The target was a PAS/PAC sensor-containing diguanylate cyclase from Alishewanella.

Target sequence: MVLFELDQLPCGILTLSARQKILAINLPLRSWLGYSEQFLLQQDIYQLLPPASRVLFLAHVLPAIQHYGKLSGCYLTLRKQNGHQIEMLASGKAIAPEHGAAEPTYQLALLPVPKS

Starting nanobody, numbered sequentially along the chain: EVQLVESGGGVVQPGGSLRLSCAASGFAISDANMYWYRQAAGIERELIARILRSGSTAYVDSVKGRFTISRDNSENTMYLQMNSLRAEDTGLYYCAALRWDPDSGPWEEYWGQGTLVTVSS

Folding the sequences together gives this model.
């Protein structure tokens, strides 16, 4: 199997630890947000979320992935480095723990919602 | 009560330097991710630098190499050393904290009031 680089996908990919730290973020997503990879790695996802999105994330997104293993489409607004906001359509899943790890990771696929 | 108080802003000529301070009270800065934002007139606040609980630092490209974030945990104070200042660095500079305490309830951001930096000849 030839593995494609996540940076070449037409969508944003965000991988979170069980404690919601950013473990990976692909080029499309970090370009849309205006950040370098180094800037975002190990930060909490909450820095990318305006207050309303933090409520949605804690009340719906995270529980859906934790309890049902997946999130089937949800609008989630993120804030960019320049202070502007970008609305995303998010889907997600839990990824089984690796060998020796006690906790799963969570992967989100994100597409910007077209304006106009 | 959590408080962040910025200081060290002022008027400086292009190419000059300033050091901003962010004194924190009500929590230990070693327990939070700490951030510097700036806001020019008529635009939204932009995130320019951060220091994580681990001590890891990062900067956006427009300030990398010119600005240095640091902290002194014993004085509970974060700093931003700004060198080679340019006119486009003019703005109100805010410090912010994202607290890492699961016992305190939902995550919140805490903000200072801002300190003004003006770069003009």
């Amino acid at each position: 199997m030839v593995l494609f680089e996540l940076d070449q996908l037409p969508c944003g990919i965000l991988t979170l630890s069980a404690r919601q730290k950013i473990l990976a973020i692909n080029l499309p997503l970090r370009s849309w947000l205006g950040y370098s990879e180094q800037f975002l790695l190990q930060q909490d996802i909450y820095q990318l979320l305006p207050p309303a999105s933090r409520v949605l994330f804690l009340a719906h997104v995270l529980p859906a992935i934790q309890h049902y293993g997946k999130l089937s489409g949800c609008y989630l607004t993120l804030r960019k480095q320049n202070g502007h906001q970008i609305e995303m359509l998010a889907s997600g899943k839990a990824i089984a723990p690796e060998h020796g790890a006690a906790e799963p990771t969570y992967q989100l696929a994100l597409l910007p919602v077209p304006k106009s | 009560e959590v408080q962040l108080v910025e200081s060290g802003g002022g008027v400086v000529q292009p190419g000059g330097s300033l050091r901003l301070s962010c004194a924190a009270s009500g929590f230990a800065i070693s327990d939070a991710n700490m951030y510097w934002y700036r806001q020019a007139a008529g635009i939204e606040r932009e995130l320019i630098a951060r220091i994580l609980r681990s001590g890891s630092t990062a900067y956006v490209d427009s300030v990398k190499g010119r600005f240095t974030i640091s902290r002194d945990n014993s004085e509970n104070t974060m700093y931003l050393q700004m060198n080679s200042l340019r006119a486009e660095d003019t703005g109100l500079y805010y410090c912010a904290a994202l607290r890492w305490d699961p016992d305190s309830g939902p995550w919140e951001e805490y903000w200072g009031q801002g300190t003004l930096v003006t770069v003009s000849s």

All structures and binding outcomes were computed, and none was tested by experiment.

Trial 1 applied Asn33→Tyr/Tyr59→Ile to the nanobody. Asn33 in CDR1 had hydrogen-bonded to target Asp44, while Tyr59 in CDR2 only grazed target Phe39. The pair was predicted to weaken binding greatly, leaving the starting design as the incumbent. No reliable complex emerged; a lost hydrogen bond may have contributed, but neither swap was tested alone.

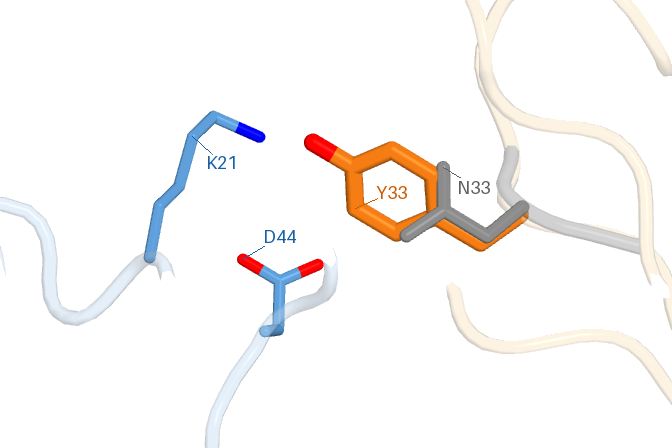
Asn33→Tyr overlaid on the incumbent's pose near target Lys21 and Asp44, with the old side chain gray, the new one orange and target residues blue. Throughout, dashed lines are the polar contacts of just the one model drawn; a bond that most other predictions lack is treated as absent in the text.

Trial 2, Ala58→Thr/Leu98→Asp, changed a CDR2 residue resting on target Phe39 and a CDR3 residue lying against target Tyr46 and Gln47. The variant was expected to be a far weaker binder. Its placement was uncertain, though burying a carboxylate in place of leucine and crowding Phe39 were both plausible costs.

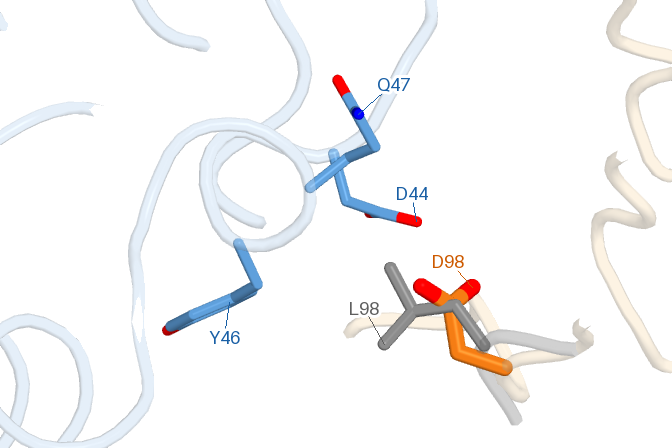
Leu98→Asp overlaid on the incumbent's pose, with target Asp44, Tyr46 and Gln47.

In trial 3, Arg50→Thr replaced a CDR2 side chain that lay against target Phe39 and hydrogen-bonded to the target backbone at Gln38 and Phe39. This was predicted to impair binding severely. No convincing pose remained, probably because threonine was too short to supply arginine's bonds or packing surface.

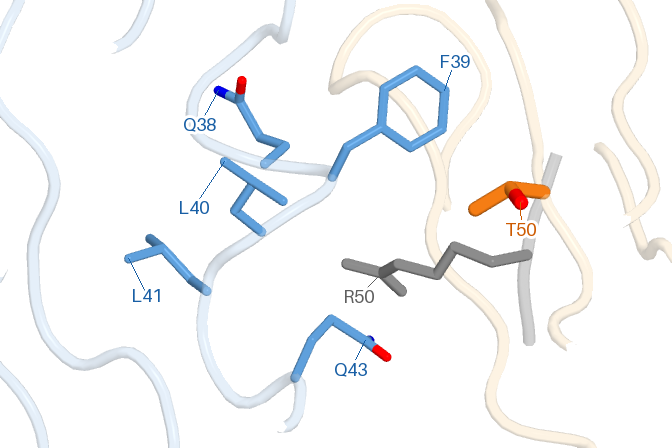
Arg50→Thr beside target Gln38, Phe39, Leu40, Leu41 and Gln43.

Trial 4 tested Ala58→Val, at the alanine touching target Phe39. The swap was predicted to diminish binding sharply. The nanobody could not be placed reliably, suggesting that there was little room for a branched side chain beside the aromatic ring.

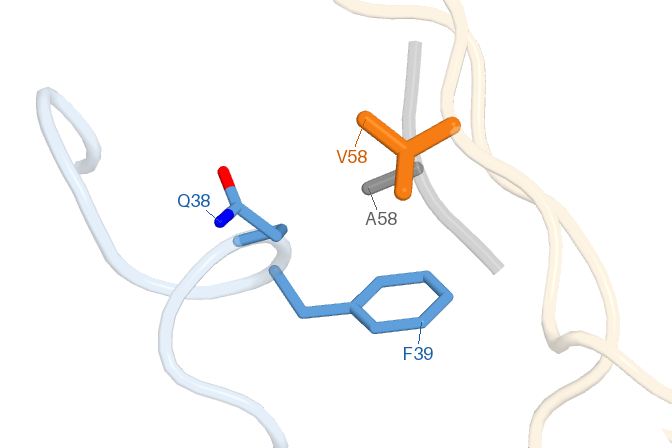
Ala58→Val beside target Gln38 and Phe39.

Trial 5 introduced Trp107→Ile/Glu109→Gln in CDR3. The tryptophan had contacted target Tyr46, and the glutamate had formed salt bridges with target Arg54 and Arg79. Together the swaps were predicted to weaken binding markedly. The binding geometry was unresolved, and losing either the aromatic surface or the negative charge could have been responsible.

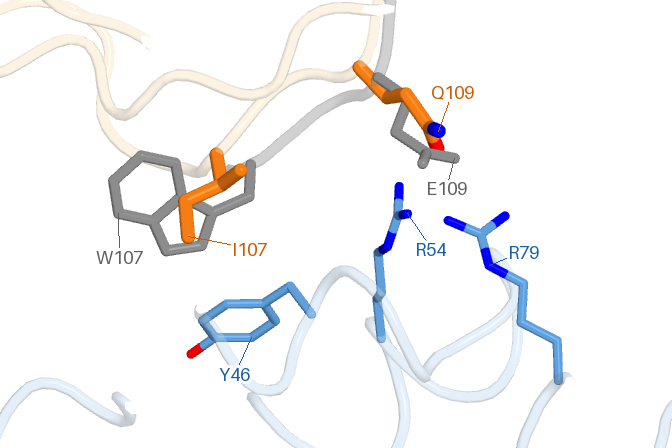
Trp107→Ile/Glu109→Gln overlaid on the incumbent's pose, with target Tyr46, Arg54 and Arg79.

In trial 6, Arg50→Val/Trp107→Phe altered the arginine bonded to target Gln38 and Phe39 and the tryptophan against target Tyr46. This design was expected to be a much weaker binder. It gave no dependable pose. Valine's inability to replace the arginine's hydrogen bonds fitted trial 3, leaving the effect of the smaller ring unknown.

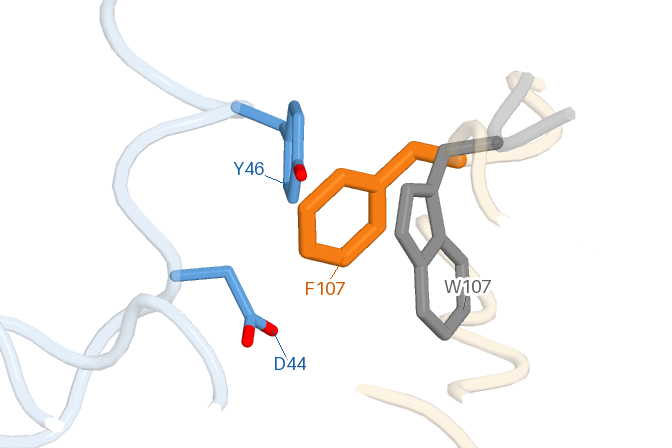
Trp107→Phe overlaid on the incumbent's pose, with target Asp44 and Tyr46.

Trial 7 made the swap Leu52→Thr in CDR2, where leucine had nestled against target Gln42 and Gln43. It was predicted to impair binding greatly. No new contacts could be assigned, but the shorter, more polar threonine probably covered this target loop less well.

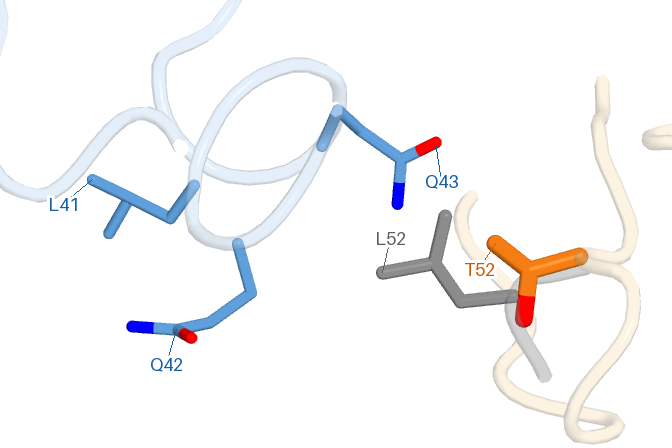
Leu52→Thr beside target Leu41, Gln42 and Gln43.

Trial 8 made the swap Pro106→Leu in CDR3, where proline had no persistent contact with the target. It was predicted to boost binding greatly, and the variant became the incumbent. Leu106 packed against Val55 in a target helix. That added hydrophobic contact was the likely reason, although removing proline may also have relaxed the loop.

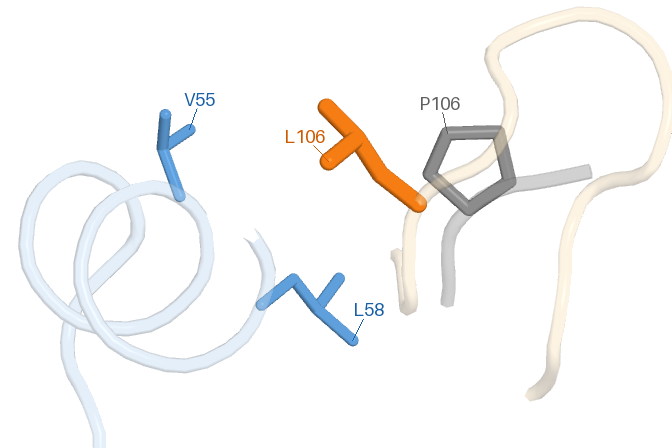
Pro106→Leu beside target Val55 and Leu58.

In trial 9, Leu98→Ile reshaped the side chain lying against target Tyr46 and Gln47. Relative to the new incumbent, it was predicted to diminish binding severely. No trustworthy complex was obtained. Because isoleucine matches leucine in size but branches nearer the backbone, shape appeared to matter here.

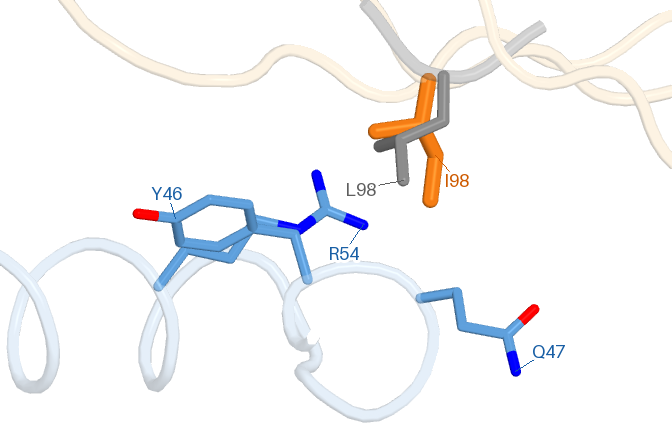
Leu98→Ile beside target Tyr46, Gln47 and Arg54.

Trial 10 combined Arg53→Ser/Glu109→Asp. In the incumbent, CDR2 Arg53 formed a salt bridge with target Asp44 but sat near the like-charged target Lys21, while Glu109 paired with target Arg54 and Arg79. The combination was predicted to improve binding, and both swaps were carried forward. Ser53 made no lasting contact, and Asp109 kept both salt bridges. Relief of repulsion, a better fit of the shorter acid, or both could have explained the gain.

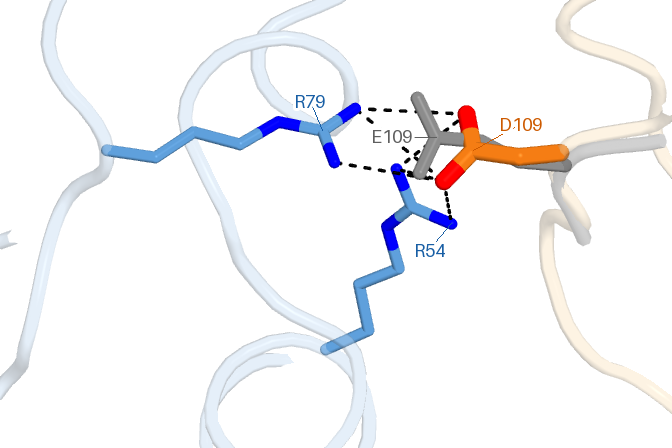
Glu109→Asp beside target Arg54 and Arg79.

Trial 11, Asp109→Trp, replaced the acid bridging target Arg54 and Arg79. The result was expected to be a far weaker binder. Its pose was indeterminate, presumably because a bulky, neutral ring could not substitute for the charge pairing.

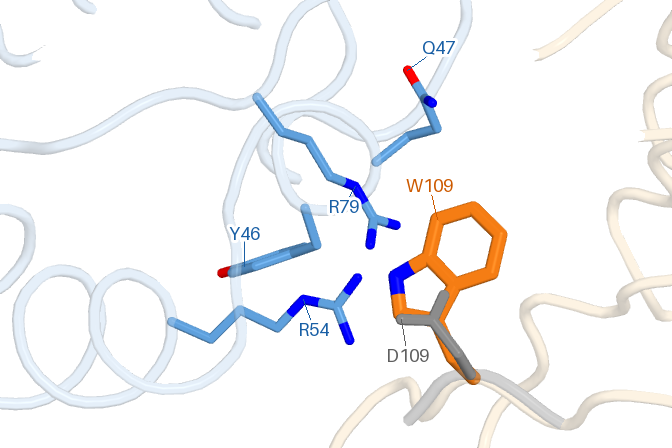
Asp109→Trp overlaid on the incumbent's pose, with target Tyr46, Gln47, Arg54 and Arg79.

In trial 12, Ala58→Lys/Asp109→Ser changed the residues meeting target Phe39 and the target arginine pair, respectively. These swaps were predicted to weaken binding drastically. With no credible pose, crowding by lysine could not be separated from loss of the acid; either fitted earlier trials.

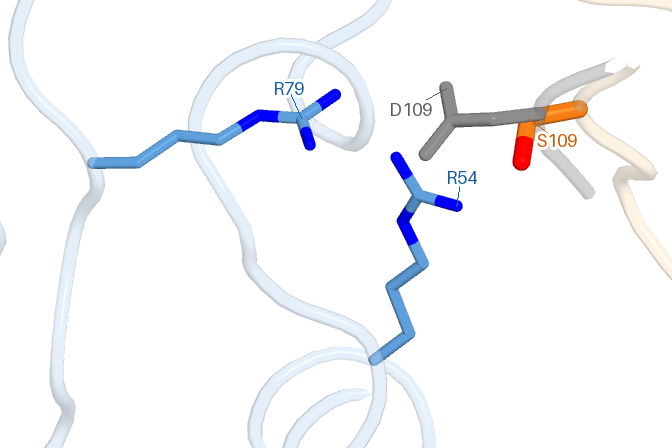
Asp109→Ser overlaid on the incumbent's pose, with target Arg54 and Arg79.

Trial 13 tested Asn33→Arg/Arg50→Asn. Asn33 had hydrogen-bonded to target Asp44, and Arg50 had bonded to the target backbone while leaning on target Phe39 and Gln43. The double swap was predicted to impair binding heavily. The complex was poorly defined. Asparagine probably lacked the reach needed at position 50, and an arginine near target Asp44 evidently did not compensate.

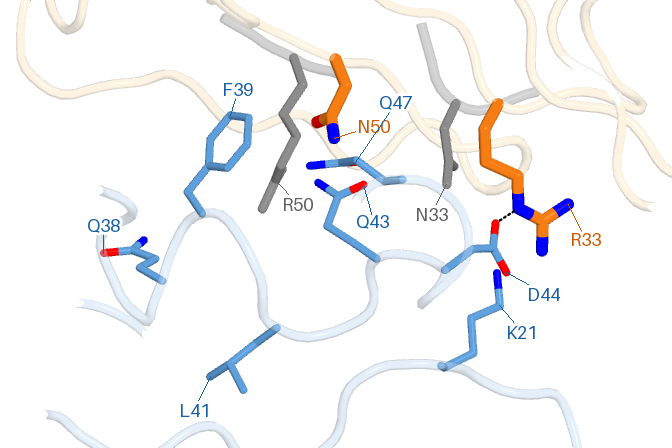
Asn33→Arg/Arg50→Asn among target Lys21, Gln38, Phe39, Gln43 and Asp44.

Trial 14, Asp109→Glu, lengthened the acid paired with target Arg54 and Arg79 while retaining binder Ser53. This was predicted to diminish binding. Glutamate formed the same salt bridges, so the contacts did not explain the difference. The comparison did isolate a preference for aspartate, suggesting that it had contributed in trial 10.

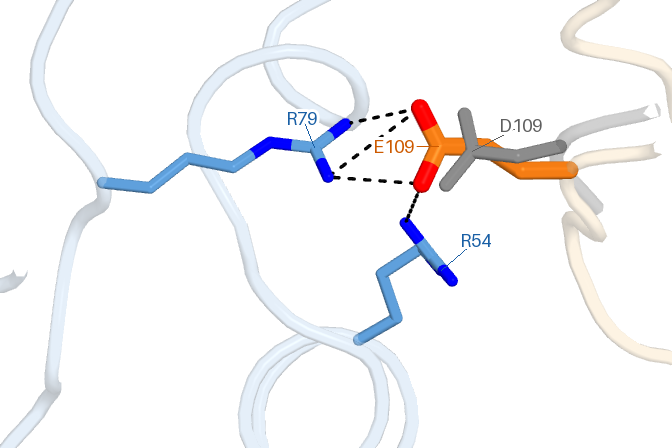
Asp109→Glu beside target Arg54 and Arg79.

In trial 15, Asp109→Arg reversed the charge facing target Arg54 and Arg79. The variant was expected to be a much weaker binder. It found no well-defined position on the target, consistent with repulsion replacing the salt bridges.

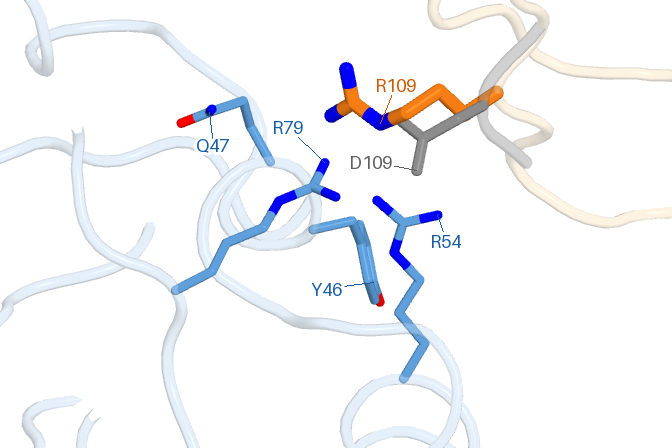
Asp109→Arg overlaid on the incumbent's pose, with target Tyr46, Gln47, Arg54 and Arg79.

Trial 16, Leu106→Ile/Asp109→Ser, altered the leucine on target Val55 and the aspartate at the target arginines. The pair was predicted to weaken binding greatly. No reliable contacts could be read. Every variant lacking an acid at position 109 had fared poorly, so the role of isoleucine remained open.

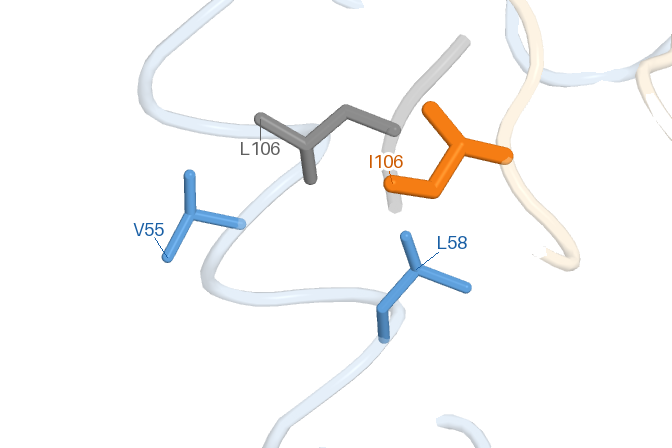
Leu106→Ile overlaid on the incumbent's pose, with target Val55 and Leu58.

The best design overall was the incumbent from trial 10, carrying Arg53→Ser/Pro106→Leu/Glu109→Asp. It was expected to be a far stronger binder than the start, and its interface was modelled with confidence.

Final sequence: EVQLVESGGGVVQPGGSLRLSCAASGFAISDANMYWYRQAAGIERELIARILSSGSTAYVDSVKGRFTISRDNSENTMYLQMNSLRAEDTGLYYCAALRWDPDSGLWEDYWGQGTLVTVSS

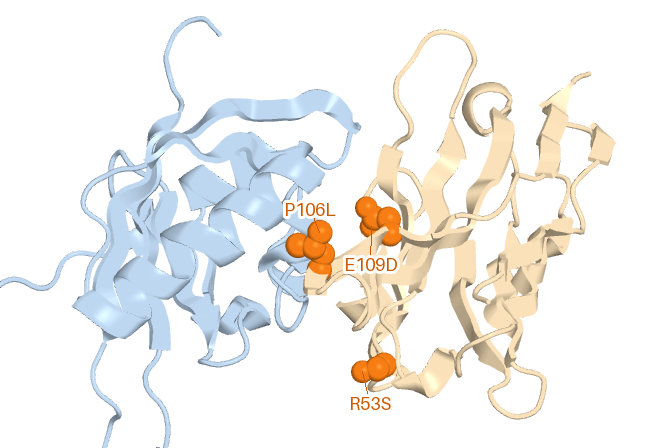
The final complex, with the target pale blue, the nanobody pale orange and side chains differing from the start as orange spheres.

Against this target, the predictions favored an acid at binder position 109, preferably aspartate, to meet target Arg54 and Arg79. They favored leucine at 106 against target Val55, at 98 against target Tyr46 and Gln47, and at 52 against target Gln42 and Gln43. Around target Phe39, they favored a long, hydrogen-bonding arginine at binder position 50 and a small alanine at 58.

Support for binder Asn33, Ser53 and Trp107 was less direct, since those positions changed only in pairs. Binder Tyr35 bonded to target Gln43, and framework Glu44, Glu46, Leu47 and Val60 engaged target Gln81 to Gly83, but none was varied. The predictions argued against a neutral or positive residue at binder position 109, shorter side chains at 50 or 52, added bulk at 58, and even the modest change to isoleucine at 98.